Engineer: The target is holo-[acyl-carrier-protein] synthase from Chlorobiaceae, and the site is a mostly helical surface with a short stretch of strand. The binder is a nanobody, numbered sequentially along its chain.

Target sequence: MEIGVDIVEIARIRSSYDRFGEAFMKKILTSAEMAQCLSKPDPVASLAGRFAAKEAVSKALGTGIAKGLTWHSIEVLNDETGKPCVSVYAPSFSGRVSISISHDRYSAVAMALFEPR

Starting nanobody: QVQLVESGGALVQPGGSLRLSCAASGFTFGRDDARWYRQAPGKEREWVAGIEGLVGTTSYEDSVEGRFTISRDDARNTVYLQMNSLKPEDTAVYYCTKPKDETFWNDEDEYWGQGTQVTVSS

Structure prediction before any mutation:
Amino acid sequence: MEIGVDIVEIARIRSSYDRFGEAFMKKILTSAEMAQCLSKPDPVASLAGRFAAKEAVSKALGTGIAKGLTWHSIEVLNDETGKPCVSVYAPSFSGRVSISISHDRYSAVAMALFEPR
Amino acid sequence: QVQLVESGGALVQPGGSLRLSCAASGFTFGRDDARWYRQAPGKEREWVAGIEGLVGTTSYEDSVEGRFTISRDDARNTVYLQMNSLKPEDTAVYYCTKPKDETFWNDEDEYWGQGTQVTVSS
Repeated sequence: MEIGVDIVEIARIRSSYDRFGEAFMKKILTSAEMAQCLSKPDPVASLAGRFAAKEAVSKALGTGIAKGLTWHSIEVLNDETGKPCVSVYAPSFSGRVSISISHDRYSAVAMALFEPR
Repeated sequence: QVQLVESGGALVQPGGSLRLSCAASGFTFGRDDARWYRQAPGKEREWVAGIEGLVGTTSYEDSVEGRFTISRDDARNTVYLQMNSLKPEDTAVYYCTKPKDETFWNDEDEYWGQGTQVTVSS
């Protein structure tokens, strides 16, 4: 059982989003994730949360975003209740990953728990 | 003390290629953004290319898109500008910059290197 944690400044994400727009967002998010984020009046907090979640997952897996694990291999979608759920689509991935995401006005933090099969 | 040092500027023939380097000292690029600017004699300084530090999104001025590539090598703490298909109008002093505050973007709050001269002439 392995843990990953990441924290990111929302203002840092906002700076990149303001400068590079959806091109920046597309590097991080799948189409389904973009649809969820862009449905909000200010998508940046949602984007920051998913960025932190994907970093946390990559740390829990021990690879970083590398070795077949891409930003798009990790998909975080909210279910009907608004709870974030993670799916990992990578060739060597075997097991279960769970995440939790939180943020305040300034930062987004995410934790991932990896349970290998 | 943040320092940026550009190198690699040279005299090249039209159609040639050149790679500029921007080495950082006093900090690591890490997740910092980086930009290249250029200034031809008697002209205003112009933005050429940028790379943001989180996921490596790049952007280019229209006249160089497809010919120039900005990249970074974190192991060497260096940002590069690969310039292909060079034209006489690319002749300029090239500057590497990074923002002083990553949470505010404006060109007036950047660290600047000393510049490296690129001359494209037959």

Analyst: All structures and binding changes here are computed, not measured. Each trial edits the running best, initially the starting nanobody, which has no reliable predicted pose.

Engineer: Would Asp32 to Asn, in the binder's CDR1, be worth keeping?

Analyst: Yes, predicted binding improves, and it becomes the running best. The nanobody now takes a defined pose, though Asn32 makes no consistent target contact. Removing a negative charge may help indirectly.

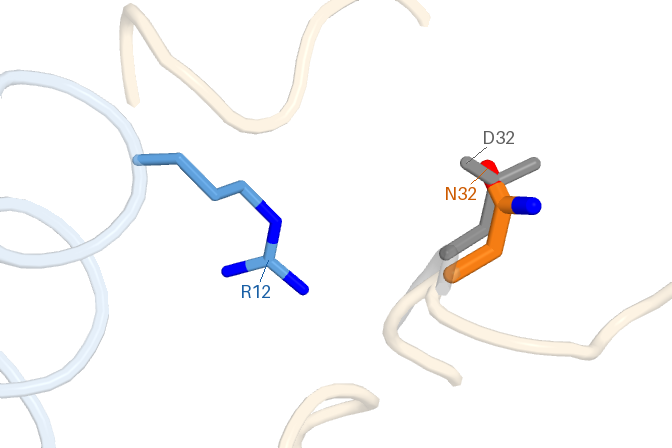
Binder Asp32 to Asn with target Arg12, showing the old side chain in gray, the new in orange and the target in blue. Here and below, any dashes link polar atoms that lie close in one sampled model; some don't hold up in repeat predictions, and the text doesn't count them.

Engineer: What's the likely effect of Val55 to Trp, in CDR2?

Analyst: Likely a large loss in binding, so valine stays. It nestles against target Phe24, Lys27, Ile28 and Trp71, whereas the variant cannot be placed reliably. The indole is probably too big for this largely hydrophobic patch.

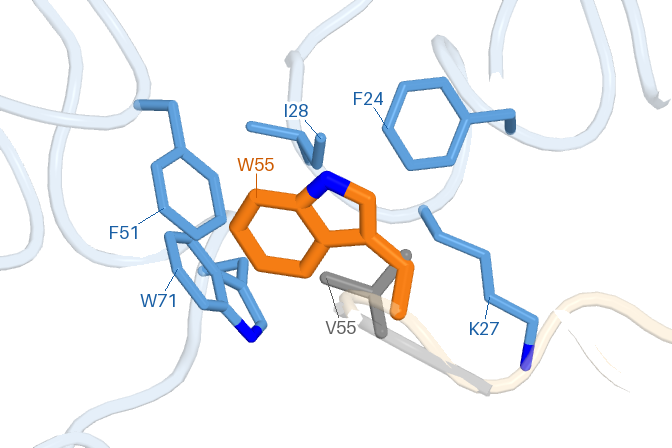
Val55 to Trp, laid onto the earlier pose, with target Phe24, Lys27, Ile28, Phe51 and Trp71.

Engineer: Summarise the consequence of Gly53 to Thr, also in CDR2.

Analyst: Sharply reduced predicted binding. Glycine only grazes target Arg12, yet with threonine no convincing pose emerges. The loop may need glycine's small size or backbone freedom.

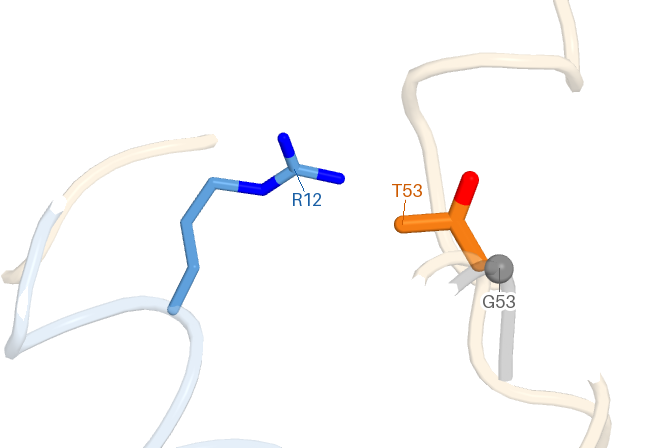
Gly53 to Thr, with target Arg12.

Engineer: How does Thr57 to Met, in the same loop, look?

Analyst: Promising: predicted binding improves, and the edit is carried forward. Methionine keeps threonine's contacts with target Phe20, Ala23 and Phe24 and also reaches Lys27, so a more hydrophobic side chain seems to suit this surface. Elsewhere, binder Arg31 gains a salt bridge to target Asp6 and a hydrogen bond to the Ile7 backbone, while nearing the like-charged Lys59. Binder Glu52, Glu102 and Thr103 each lose a contact.

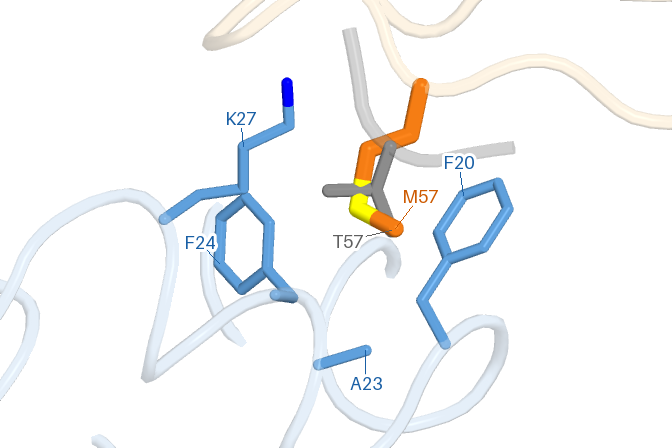
Thr57 to Met, with target Phe20, Ala23, Phe24 and Lys27.

Engineer: How does Arg31 to Leu, in CDR1, alter the interaction?

Analyst: The modelled interaction is diminished, so arginine stays. It forms salt bridges with target Asp6 and Glu55, hydrogen-bonds to the Ile7 backbone and rests against Phe51. Leucine retains only the hydrogen bond from its own backbone to target Arg12, presumably lacking the charge and reach for the rest.

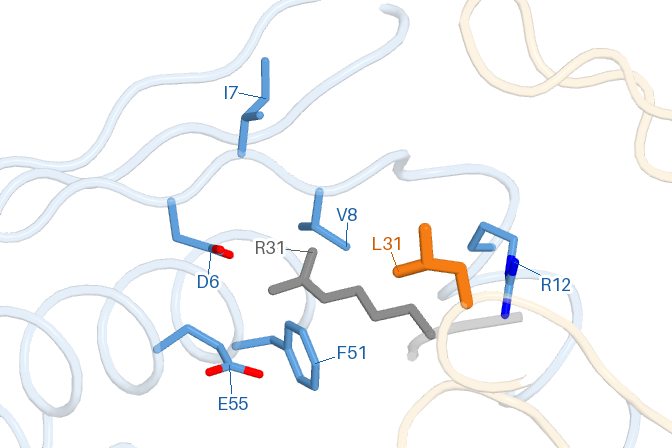
Arg31 to Leu, with target Asp6, Ile7, Arg12, Phe51 and Glu55.

Engineer: Is Phe104 to Lys, in CDR3, expected to enhance or reduce affinity?

Analyst: It is expected to enhance it, and joins the running best. Phenylalanine has no stable target contact, and lysine just brushes target Ser15. The benefit may come through its neighbours, as binder Thr103 now meets target Ala11 and binder Trp105 meets target Arg19.

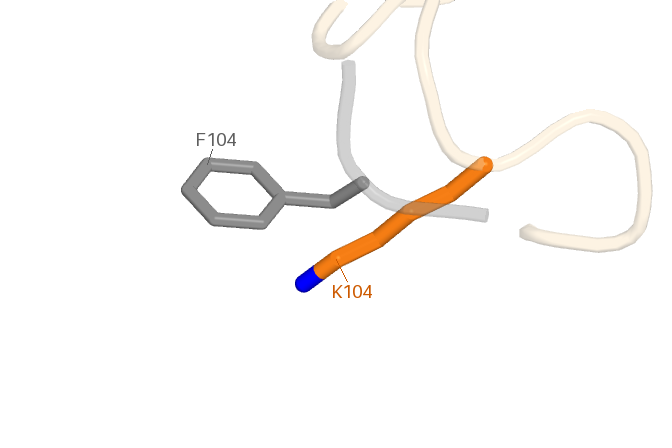
Phe104 to Lys, with the old binder laid onto the new pose and no target residue near enough to draw.

Engineer: Would Arg35 to Ile, in CDR1, be worth adopting?

Analyst: No, predicted binding declines. Arginine sits near the like-charged target Arg19, while isoleucine makes no lasting contact, and binder Trp105 picks up target Asp18. Those changes look harmless or helpful, so the contacts don't explain the loss.

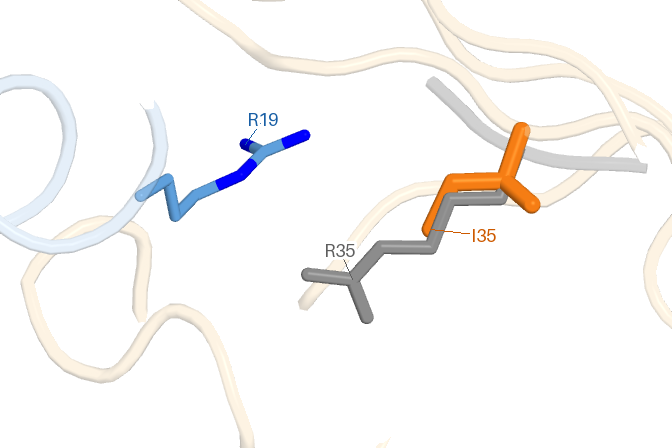
Arg35 to Ile, with target Arg19.

Engineer: What's the likely effect of Arg31 to Tyr?

Analyst: Likely a loss in binding. Tyrosine keeps the backbone hydrogen bond to target Arg12 and hydrogen-bonds to Glu55, but gives up both salt bridges and the Ile7 and Phe51 contacts. Together with leucine, this suggests that the acidic patch prefers a positive charge.

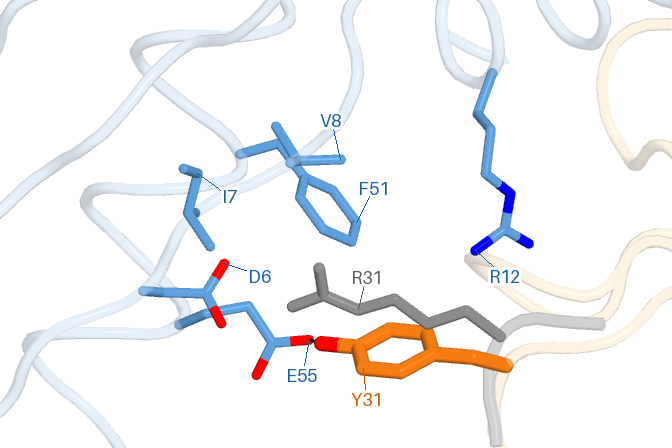
Arg31 to Tyr, with target Asp6, Ile7, Arg12, Phe51 and Glu55.

Engineer: Sum up Thr103 to Leu, in CDR3.

Analyst: Reduced binding is predicted. Leucine keeps threonine's contact with target Ala11 and adds Arg12. The extra contact doesn't bring a better design, and the cause of the loss is unclear.

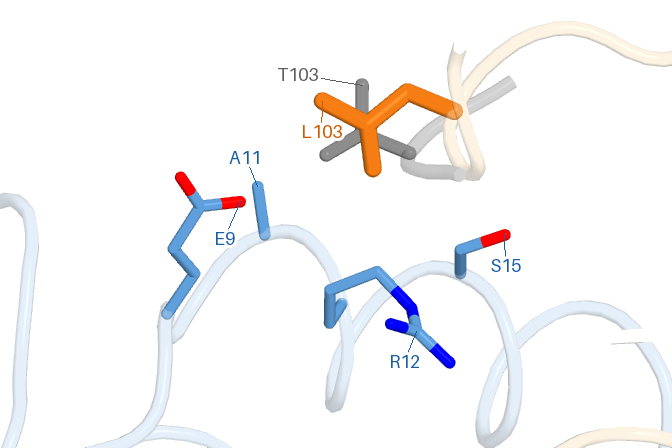
Thr103 to Leu, with target Glu9, Ala11, Arg12 and Ser15.

Engineer: How does Trp105 to His, further along CDR3, look?

Analyst: Unremarkable, with predicted binding about the same, so the running best stands. Tryptophan lies against target Ser15 and Arg19, while histidine has no steady partner. That packing apparently contributes little.

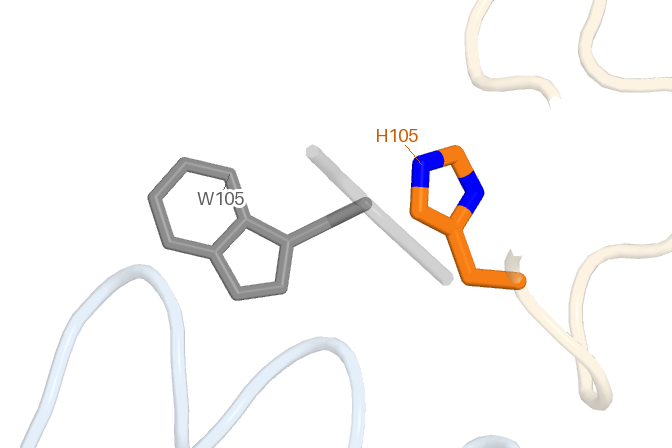
Trp105 to His, with the old binder laid onto the new pose and no target residue near enough to draw.

Engineer: How does Gly53 to Asn alter the interaction?

Analyst: The computed interaction is greatly diminished. Asparagine turns glycine's light touch on target Arg12 into a hydrogen bond, but binder Asp33 loses its salt bridge to that residue, and binder Arg31 loses target Glu55 and Phe51. As with threonine, adding a side chain here seems to disturb the wider fit.

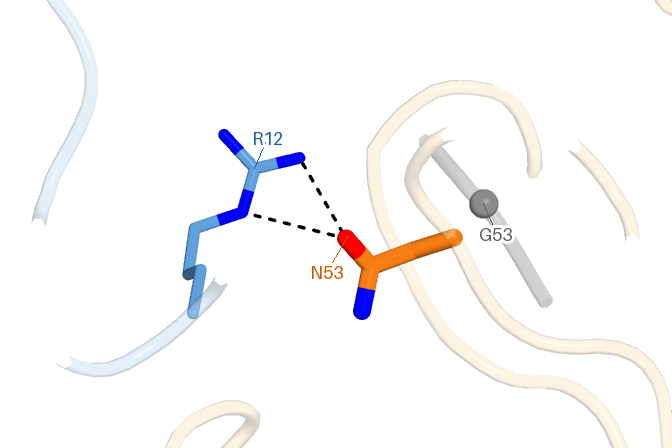
Gly53 to Asn, with target Arg12.

Engineer: Is Met57 to Ile expected to raise or lower affinity?

Analyst: It is expected to do neither, so methionine stays. Isoleucine holds target Phe20, Phe24 and Lys27 but misses Ala23. Binder Glu52 gains target Phe24, while binder Arg31 loses target Phe51. Either hydrophobic side chain appears to cover the patch adequately.

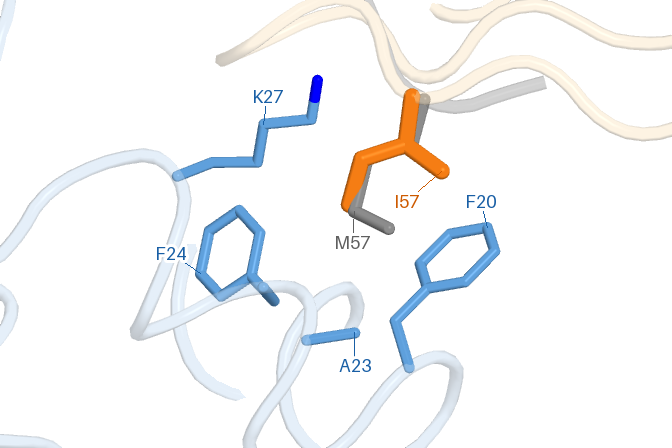
Met57 to Ile, with target Phe20, Ala23, Phe24 and Lys27.

Engineer: Would Glu52 to Asp, in CDR2, be worth keeping?

Analyst: No, modelled binding declines. Both acids form a salt bridge with target Arg12, hydrogen-bond to Ser16 and touch Phe20, but aspartate no longer packs against Ser16. Glutamate's extra methylene probably allows a snugger fit.

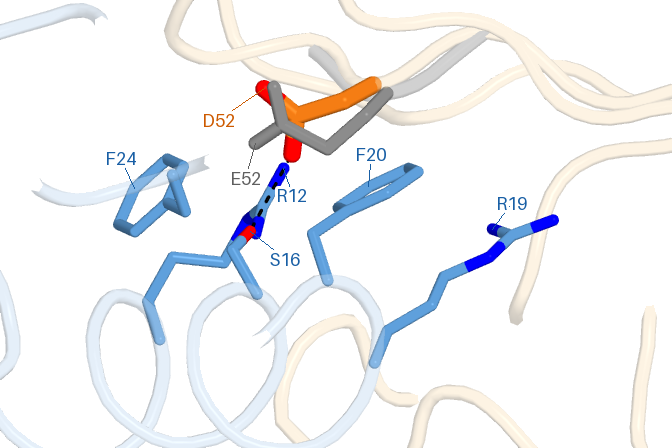
Glu52 to Asp, with target Arg12, Ser16, Arg19, Phe20 and Phe24.

Engineer: What is Thr58 to Trp, also in CDR2, likely to do?

Analyst: It is predicted to weaken binding greatly. Either residue only skims target Phe20. Binder Glu52 and Ser59 gain packing on target Phe24 and Phe20 respectively, but binder Arg31 loses its hydrogen bond to target Ile7. The bulky ring may shift the nanobody, though its own contacts don't explain the drop.

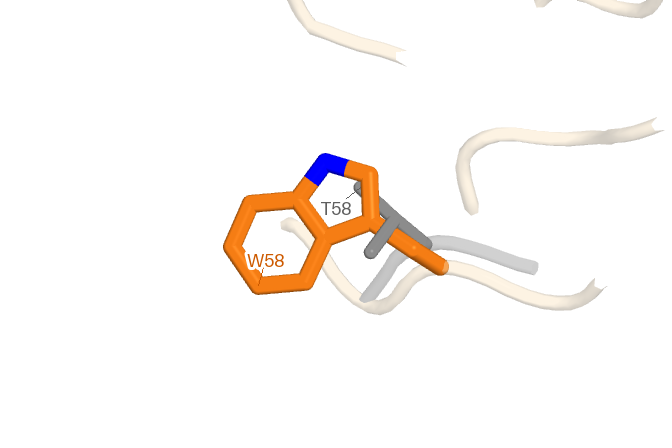
Thr58 to Trp, with no target residue near enough to draw.

Engineer: Summarise the consequence of Asp33 to Asn, in CDR1.

Analyst: Essentially unaltered predicted binding, so aspartate stays. Its salt bridges to target Arg12 and Arg19 give way to a faint contact with Ser15, and binder Glu52 loses its packing on target Ser16. Other changes may compensate. The backbone of binder Thr103 hydrogen-bonds to target Ser15, binder Trp105 meets target Phe20, and binder Arg31 and Arg35 no longer sit near like charges.

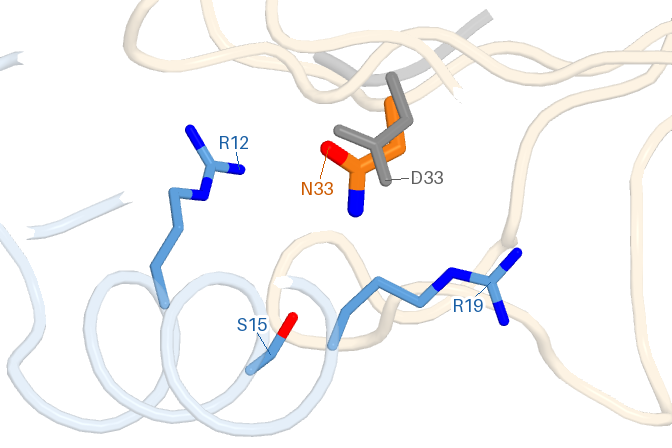
Asp33 to Asn, with target Arg12, Ser15 and Arg19.

Engineer: How does Leu54 to Ile, in CDR2, look?

Analyst: Poor; predicted binding deteriorates. Both isomers contact target Arg12, Ile13, Phe24 and Phe51. However, binder Glu52 loses its salt bridge to target Arg12 and its packing on Ser16, which may outweigh binder Arg31 moving clear of target Lys59. Branching nearer the backbone could be nudging the loop.

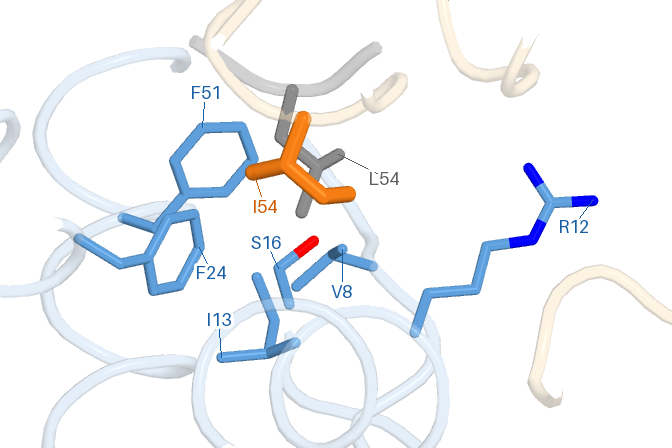
Leu54 to Ile, with target Arg12, Ile13, Ser16, Phe24 and Phe51.

Engineer: How does Arg35 to Gly alter the interaction?

Analyst: It leaves the predicted interaction about the same and isn't carried forward. Glycine makes no stable contact, the like-charge pairing with target Arg19 disappears, and binder Trp105 gains target Asp18. Isoleucine does the same yet fares worse, so removing this charge doesn't seem enough to help.

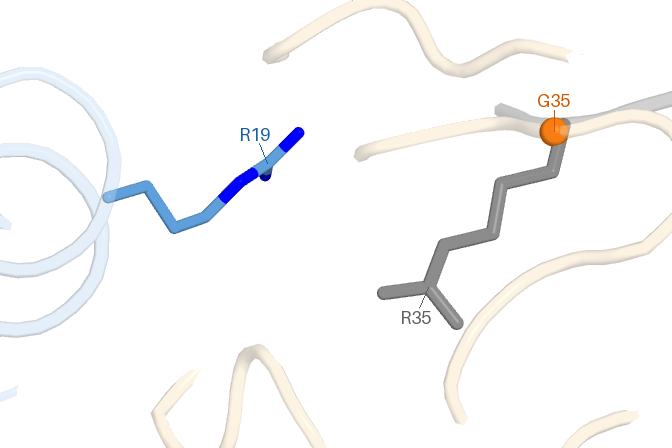
Arg35 to Gly, with target Arg19.

Engineer: Which design ranks best overall?

Analyst: The one combining Asp32 to Asn, Thr57 to Met and Phe104 to Lys. Its predicted binding is far better than the start's, with moderate confidence in the interface.

Its sequence: QVQLVESGGALVQPGGSLRLSCAASGFTFGRNDARWYRQAPGKEREWVAGIEGLVGMTSYEDSVEGRFTISRDDARNTVYLQMNSLKPEDTAVYYCTKPKDETKWNDEDEYWGQGTQVTVSS

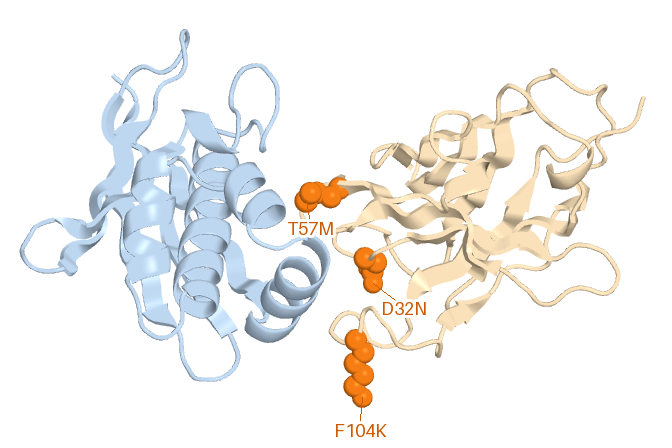
The whole final complex, with the target pale blue, the binder pale orange and side chains that differ from the start as orange spheres.

Engineer: What does this target want from a binder?

Analyst: The predictions favor a closely fitted hydrophobic CDR2 around target Phe24, with leucine at binder position 54, valine at 55 and methionine or isoleucine at 57. They also favor charged side chains with enough reach: binder Arg31 for target Asp6 and Glu55, and binder Glu52 for target Arg12 and Ser16. Binder Asp33 and Glu102 pair with target Arg12 too, although asparagine serves about as well at 33. Binder Asn32 and Lys104 are preferred despite little direct contact.

The predictions argue most strongly against replacing binder Gly53 or putting tryptophan at 55 or 58. They also disfavor leucine or tyrosine at 31, isoleucine at 35 and leucine at 103, and even such conservative edits as aspartate at 52 and isoleucine at 54.